# Tuning a nanobody against the tellurite resistance protein TerB

The target was TerB from Stackebrandtia albiflava, or possibly one domain of it: MIDLPLTRALVELVLFIDQSDEEVVDPDAAANCMHSLAGGFDRLDGQQRVEIAELLRVVASEQRDASSRRRVNDLVHELGLSA

The starting binder was a nanobody of 126 residues: EVQLVESGGGLVQAGDSLRLSCTASGRTGRIKATAWFRQAPGKEREFVSVIRRSGGSTDYADSVRGRFSISADSAKNTVYLQMNSLKPEDTAVYYCAVRNPVRLLDTWPEDDFDHWGQGTQVTVSS

Structure prediction before any mutation:
Amino acid sequence: MIDLPLTRALVELVLFIDQSDEEVVDPDAAANCMHSLAGGFDRLDGQQRVEIAELLRVVASEQRDASSRRRVNDLVHELGLSA
Amino acid sequence: EVQLVESGGGLVQAGDSLRLSCTASGRTGRIKATAWFRQAPGKEREFVSVIRRSGGSTDYADSVRGRFSISADSAKNTVYLQMNSLKPEDTAVYYCAVRNPVRLLDTWPEDDFDHWGQGTQVTVSS
């Protein structure tokens, strides 16, 4: 069900929020959005968490920018996914 | 790019106060948190305090809680660290650092900060 294209799309949205100036995405809105995202992951079981963590690491390796690679790898930890 | 300049360090006596400033320039609109770290001679760099742009929430290392206060003046792109009741063990180079991604956790590892200042020396004599 969860696959690489969907994971890429998720990462693109997260990076957009991170890289947007406050005029485009208000800091409170950015924080609320990320907290809502994390809440969505709370409903996953342990196997699903392992699968998504693996997909996130693959997507991190696809990033050309070192900063984006670091951020995507960090999401595994920040979203409470098993590492 | 973001550039950070710390100021306000110096030599003071135990019990004195100092206020450090961290002024950001460049692409500052992406910054979601600003923190202070410090490194004493022979020790690893340690977290001191942080202020989030979202809601202005703050946190402190236990060793400085109640003595240090972090605040922001967003109009000046400046974050302050008010250091009261200084002790010789507060002697360190103080660094400011900024982070662009939202931090969901309450821990602030130095590796997660995107840009760093050059540091300002604080020396507290007994």

The site was largely helical and rich in acids. On one side, the nanobody's CDR1 and CDR2 met the target's stretch from D18 to D28. On the other, CDR3 lay across the target's A30, A31, M34 and H35 and reached a charged helical face bearing R70, R71, D74 and E78. Residues are numbered sequentially along each chain, without an antibody scheme.

Every structure and outcome here was predicted by computation, and none was tested experimentally. Each mutant was made from the best design so far, the reference, and compared with it.

## 1. S54->Y

We began in CDR2 with S54->Y, which was computed to be strongly unfavorable. The serine had hydrogen-bonded to the target's D28, whereas the mutant could not be placed with confidence. Tyrosine also has a hydroxyl, but carries it at the end of a long ring, probably too far out for the same bond.

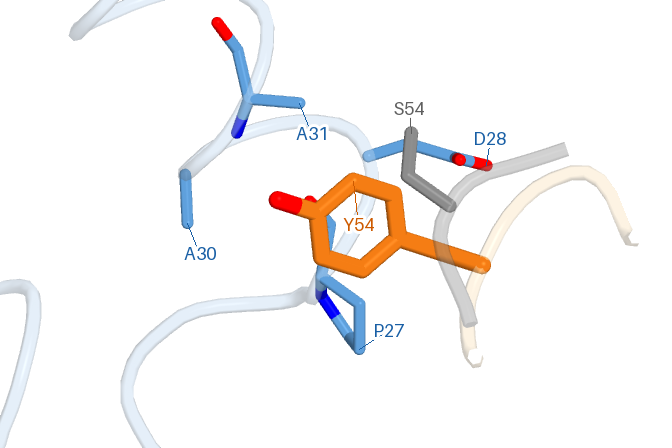
S54->Y laid onto the reference pose near the target's P27, D28, A30 and A31, with the old side chain gray, the new one orange and target residues blue. Only one of the repeated predictions is pictured each time, with dashes for its possible hydrogen bonds; some don't hold up in repeat predictions, and the text doesn't count them.

## 2. R53->Y

Next door, R53->Y gave a far poorer predicted binder, with no reliable pose. The arginine had done two jobs, forming a salt bridge with the target's E22 and resting against P27. A tyrosine might cover a proline, but it has no charge to offer a glutamate, which may explain the loss.

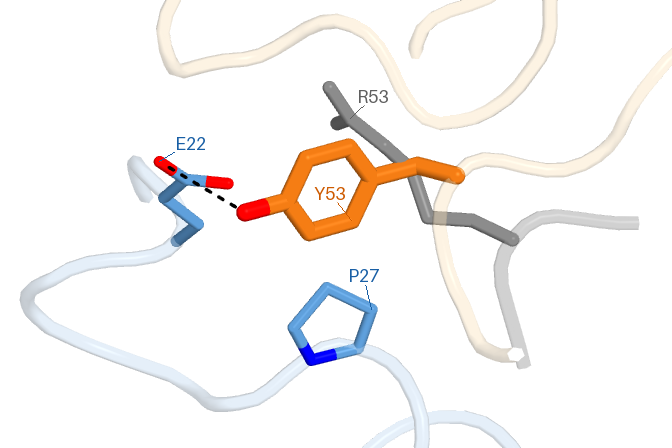
R53->Y beside the target's E22 and P27.

## 3. V102->P

The CDR3 mutant V102->P was predicted to bind much more weakly. Valine had nestled against the target's A30, A31 and M34, a natural home for a compact hydrophobic group. With proline, the binding arrangement became uncertain. Proline is also nonpolar, but it restricts the backbone and removes its amide hydrogen, and either could have mattered.

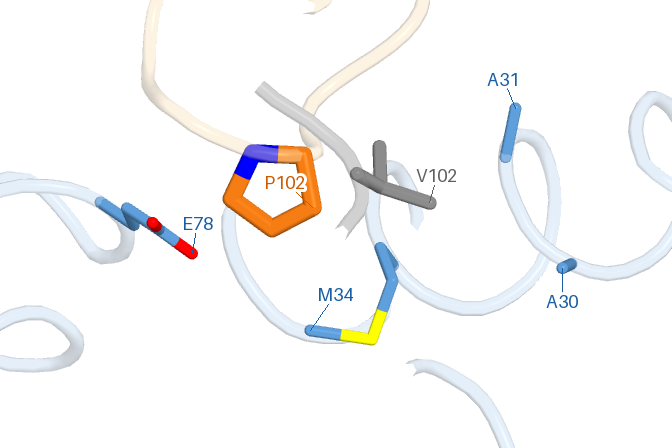
V102->P with the target's A30, A31, M34 and E78.

## 4. L105->H

L105->H was computed to be unfavorable. Leucine had leaned on the target's H77 and E78, and histidine kept only E78. Elsewhere, the binder's R27 gained a salt bridge to the target's D21, but the bridges from the binder's R99 to E78 and D114 to R70 disappeared. The more polar ring seems to have unsettled the loop's fit along this helix.

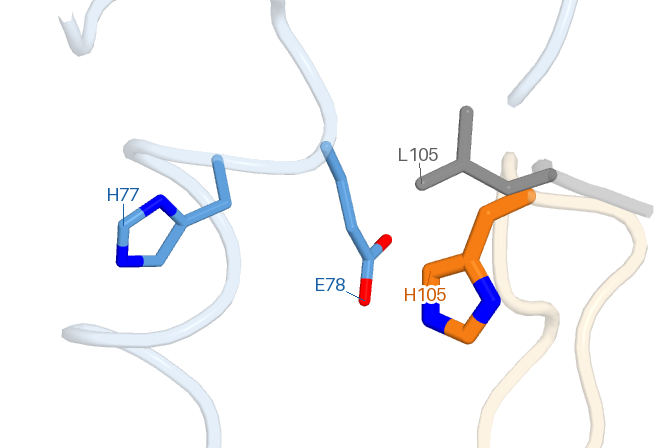
L105->H next to the target's H77 and E78.

## 5. S54->R

With S54->R, predicted binding was far weaker. An arginine near the target's D28 might seem a way to turn serine's hydrogen bond into a salt bridge, yet no dependable pose emerged. Two large side chains of different chemistry had now fared alike here, suggesting that space was limited.

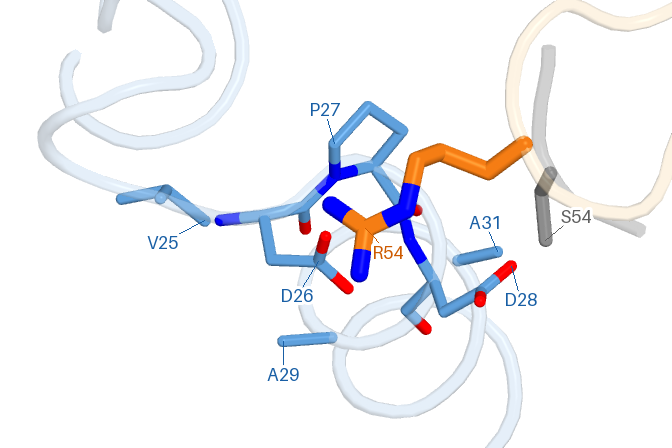
S54->R laid onto the reference pose, with the target's V25 to A29 and A31.

## 6. K32->R

In CDR1, K32->R made a much poorer predicted binder. Lysine had donated a hydrogen bond to the backbone of the target's D18. Arginine preserved the charge, but the complex was no longer confidently modelled. Perhaps its broad, flat tip could not fit where lysine's small amino group had reached.

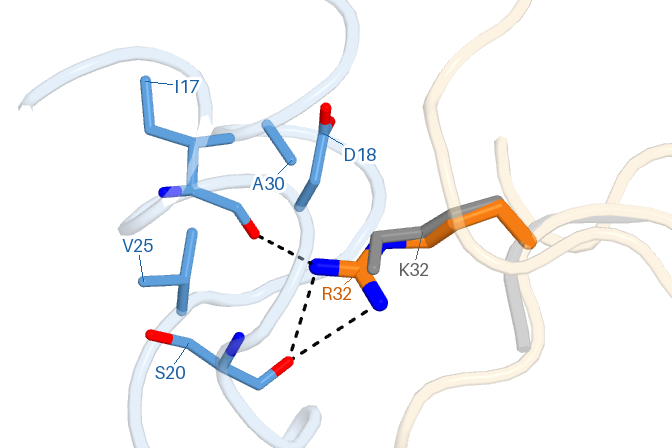
K32->R among the target's I17, D18, S20, V25 and A30.

## 7. R103->P

The CDR3 change R103->P was computed to be favorable, and this mutant became the reference. Arginine had formed a salt bridge with the target's E78, while proline only grazed H35. The binder's L104 also lost its backbone hydrogen bond to E78. Those contacts do not explain a gain. One possibility is that proline stiffened the loop in a shape suited to the site.

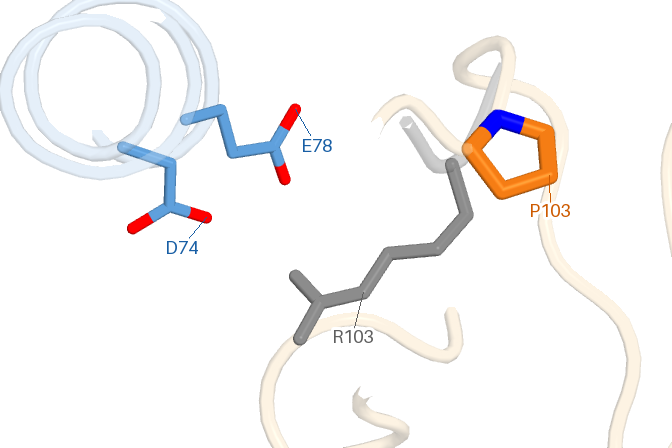
R103->P with the target's D74 and E78.

## 8. R30->L/L105->Y

The double mutant R30->L/L105->Y was predicted to bind far more weakly than the new reference. In CDR1, arginine had touched the target's Q19 and hydrogen-bonded to its backbone. Leucine lay against Q19 and S20, but its side chain could make no such bond. In CDR3, tyrosine kept leucine's contact with the target's E78 and added a hydrogen bond to its backbone. A bond lost and a bond gained thus accompanied a large decline, which could not be assigned to either change alone.

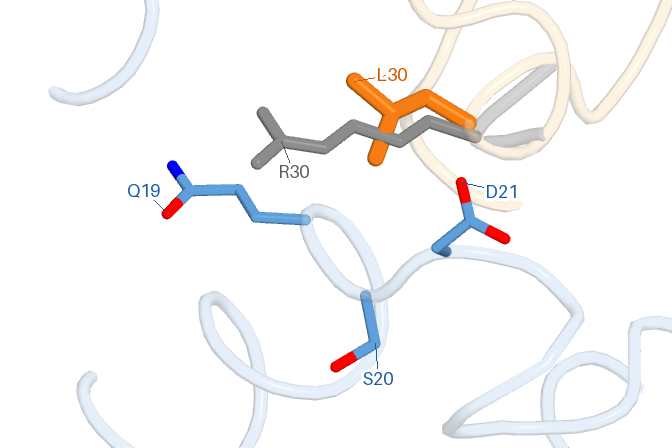
R30->L beside the target's Q19, S20 and D21.

## 9. P101->S/D111->R

P101->S/D111->R, both in CDR3, produced a better predicted binder and was carried forward as the reference. Proline had contacted the target's D18 and R71, and serine retained R71. The aspartate had made a backbone hydrogen bond to the target's R70, whereas arginine formed a salt bridge with D74.

The loop also gained backbone hydrogen bonds, from the binder's P103 to the target's H35 and from L104 to E78. A positive charge plausibly suited this acidic spot, and serine may have let the loop settle, but their contributions were not separated.

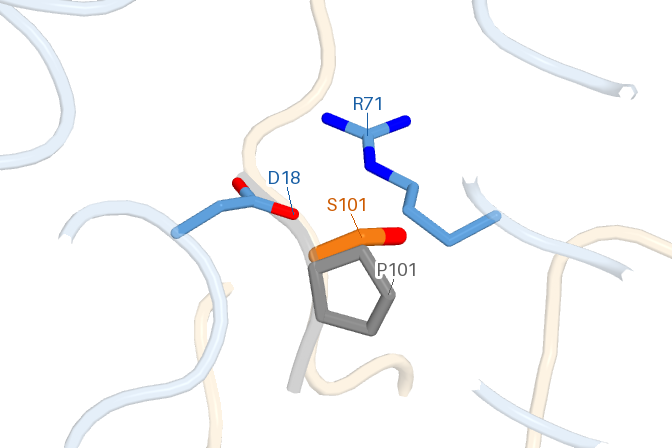
P101->S with the target's D18 and R71.

## 10. S101->K

S101->K was predicted to weaken binding. Lysine kept serine's contact with the target's R71 and reached D18 as well. However, the binder's L104 lost its backbone bond to the target's E78, and D114 lost its salt bridge to R70. The extra local contact apparently came at the expense of the rest of the loop.

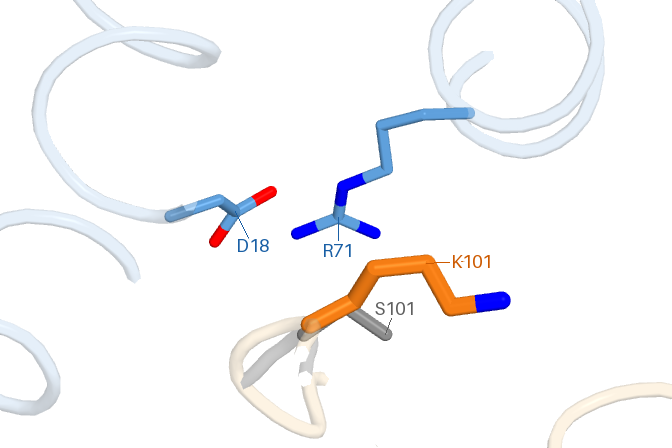
S101->K alongside the target's D18 and R71.

## 11. K32->E/R53->L

Together, K32->E/R53->L were computed to be highly unfavorable and left no trustworthy pose. Glutamate could not donate lysine's hydrogen bond to the target's D18 backbone, and it brought negative charge toward an acidic region. Leucine might have covered the target's P27, but could not replace arginine's salt bridge to E22. Either loss might have sufficed, since both positions had already proved sensitive alone.

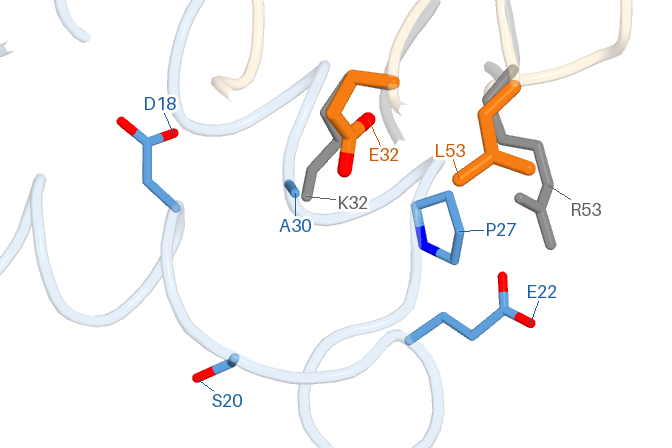
K32->E/R53->L with the target's D18, S20, E22, P27 and A30.

## 12. S101->V

The S101->V mutant was a far poorer predicted binder. Valine touched the target's R71 just as serine had, so the explanation seemed to lie elsewhere. The backbone bonds from the binder's V102 to the target's R71 and from L104 to E78 vanished, as did the salt bridge from R111 to D74. Valine is smaller than lysine yet did more harm, so its branching close to the backbone may have mattered more than its size.

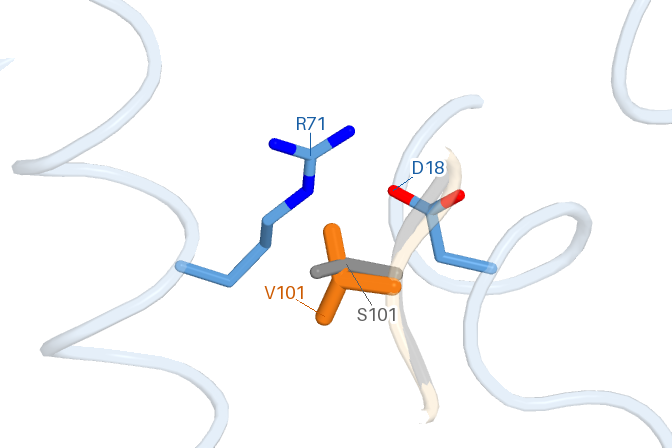
S101->V near the target's D18 and R71.

## 13. V102->F

For V102->F, the prediction was weaker binding. Phenylalanine preserved the backbone hydrogen bonds that valine made in this reference, to the target's D18 and R71. Its side chain, however, shifted from the target's A30, A31 and M34 to A31, M34 and H35. The binder's P103 and L104 both lost hold of H35, and L104 lost its bond to E78. The ring probably crowded its neighbors off the helix.

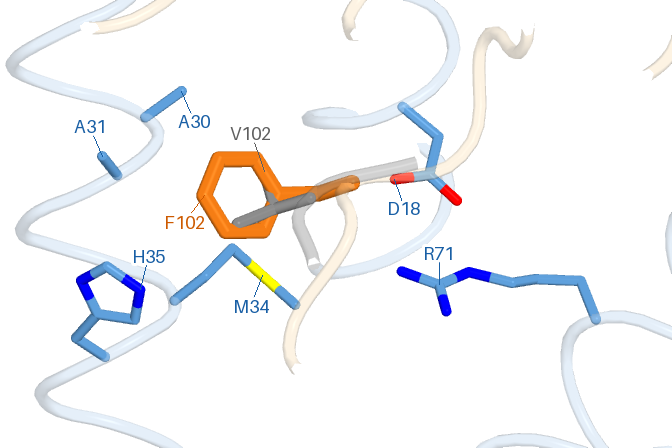
V102->F among the target's D18, A30, A31, M34, H35 and R71.

## 14. R99->L/P103->N

R99->L/P103->N was predicted to bind much more weakly. The arginine had paired with the target's E78, despite sitting near the like charge of R71. Leucine removed both the attraction and the repulsion and found no lasting contact. Asparagine only brushed the target's H35 and E78, without proline's backbone bond to H35. A new hydrogen bond from the binder's S101 to the target's D18 did not compensate. The lost salt bridge and a looser loop were both plausible causes.

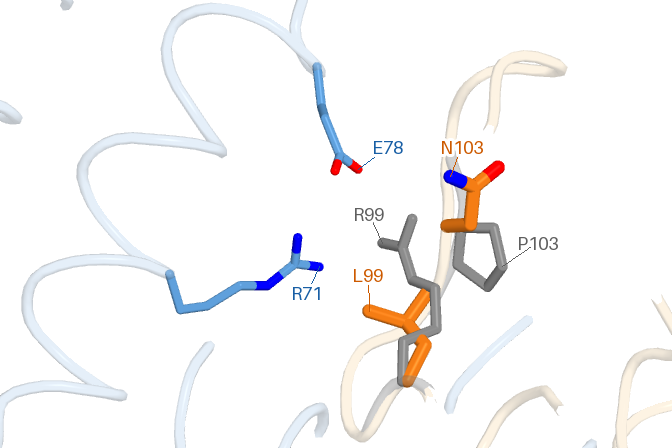
R99->L/P103->N with the target's R71 and E78.

## 15. L104->H/D114->E

The pair L104->H/D114->E was computed to be very unfavorable. Leucine had sat against the target's M34, H35 and E78, with a backbone hydrogen bond to E78. Histidine gave up all of these and touched A38 instead, while the binder's P103 lost its bond to H35. At position 114, the salt bridge to the target's R70 gave way to a glancing contact with S67 and R70. This mutant alone could not show which loss mattered more.

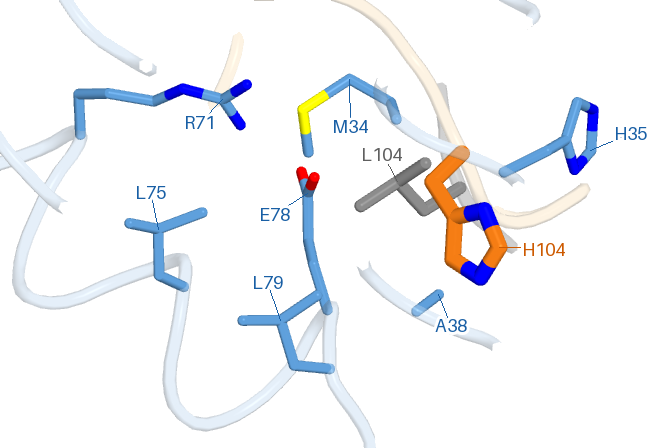
L104->H with the target's M34, H35, A38, R71, L75, E78 and L79.

## 16. S54->Y/S101->Y

Predicted binding fell sharply with S54->Y/S101->Y. One serine had touched and hydrogen-bonded to the target's D28, and the other had rested on R71. With both replaced by bulky rings, no convincing pose was found. Since S54->Y alone had done the same to the starting design, we learned little about tyrosine at 101.

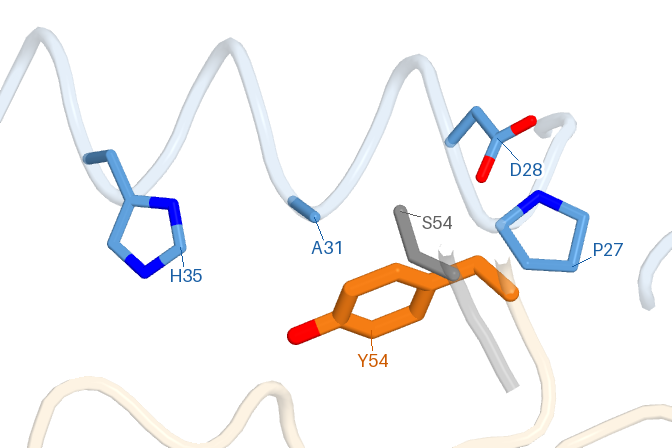
S54->Y near the target's P27, D28, A31 and H35.

## 17. D114->E

On its own, D114->E left predicted binding essentially unchanged, and the reference was retained. The longer acid lost the salt bridge to the target's R70 and hardly touched it, so that bridge appeared dispensable. This also pointed to L104->H as the main cause of the decline in mutant 15.

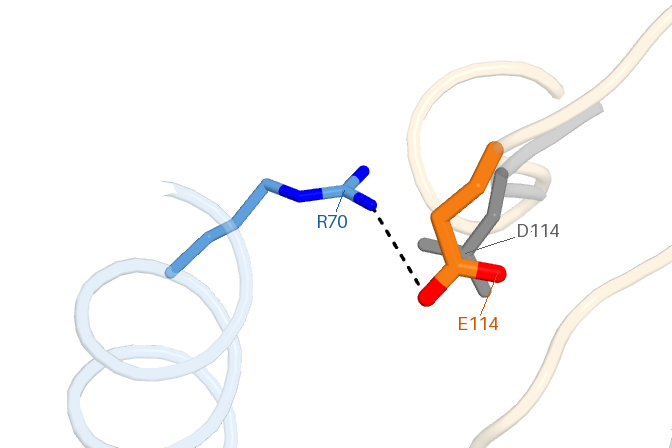
D114->E beside the target's R70.

## 18. S101->R

S101->R yielded a poorer predicted binder. Arginine kept the contact with the target's R71 and added salt bridges to D74 and E78. But it also placed a positive charge beside R71, while the binder's R99 lost its bridge to E78 and V102 lost its backbone bond to R71. As with lysine and valine, replacing this serine seemed to cost contacts made by other loop residues.

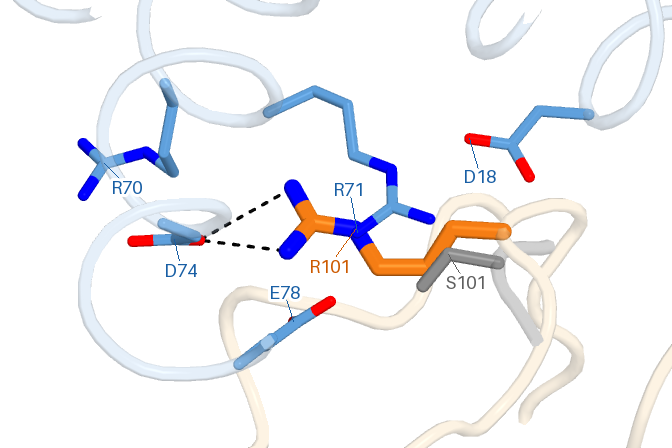
S101->R with the target's D18, R70, R71, D74 and E78.

## 19. L104->T

The L104->T change was computed to be unfavorable. Threonine still touched the target's M34 and hydrogen-bonded to E78, but lacked leucine's packing against H35 and E78. The binder's P103 lost its bond to H35, and a new salt bridge from the binder's R30 to the target's D21 did not make up the difference. Like histidine, threonine appeared to be a poor substitute for a hydrophobic side chain spanning the two helices.

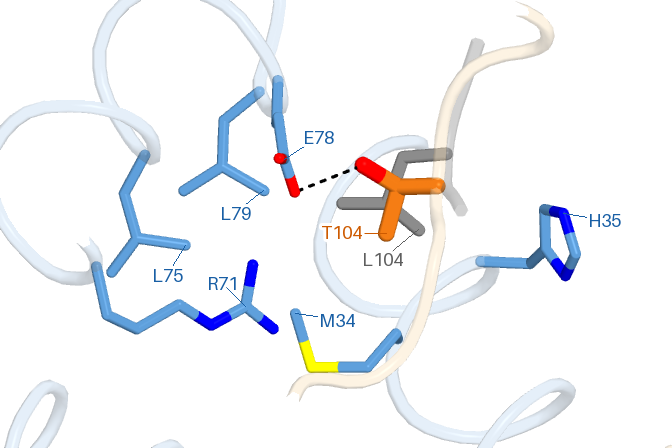
L104->T among the target's M34, H35, R71, L75, E78 and L79.

## The resulting design

The best design overall was mutant 9, carrying P101->S/R103->P/D111->R. It was predicted to bind far more tightly than the starting nanobody, although its modelled interface was only moderately confident.

Its sequence was: EVQLVESGGGLVQAGDSLRLSCTASGRTGRIKATAWFRQAPGKEREFVSVIRRSGGSTDYADSVRGRFSISADSAKNTVYLQMNSLKPEDTAVYYCAVRNSVPLLDTWPERDFDHWGQGTQVTVSS

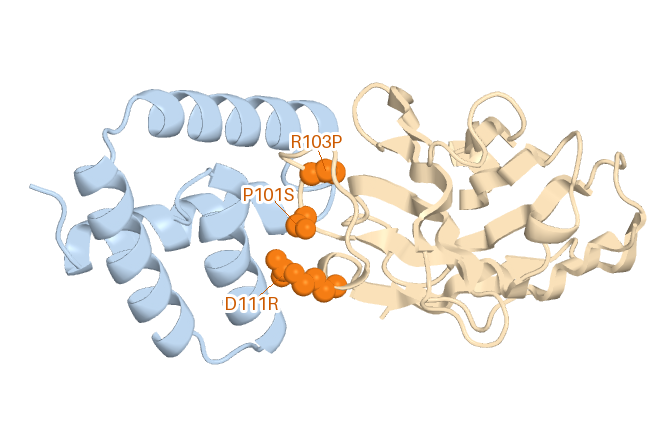
The whole final complex, with the target pale blue, the binder pale orange and the side chains changed by P101->S/R103->P/D111->R as orange spheres.

## What this target wants from a binder

On the CDR1 and CDR2 side, the predictions favored precise polar contacts: lysine at 32 for the target's D18 backbone, arginine at 53 for E22 and P27, and a small serine at 54 for D28. Every mutant that altered one of these lost a reliable pose, even when charge was conserved. The binder's G29 and R30 added hydrogen bonds to the backbone of the target's E22 and Q19.

In CDR3, the predictions favored a compact valine at 102 against the target's A30, A31 and M34, leucine at 104 across M34, H35 and E78, and leucine at 105 beside E78. Proline was favored over arginine at 103, though not over valine at 102, and serine was the preferred residue at 101. Arginines at 99 and 111 paired with the target's E78 and D74, although neither was tested alone. The bridge from the binder's D114 to the target's R70 seemed to matter little.

The predictions argued against bulk at 54 and 102, long or branched side chains at 101, and polar replacements for the leucines. Above all, they favored keeping CDR3 seated as a whole, since a new contact at one position repeatedly came with losses among its neighbors.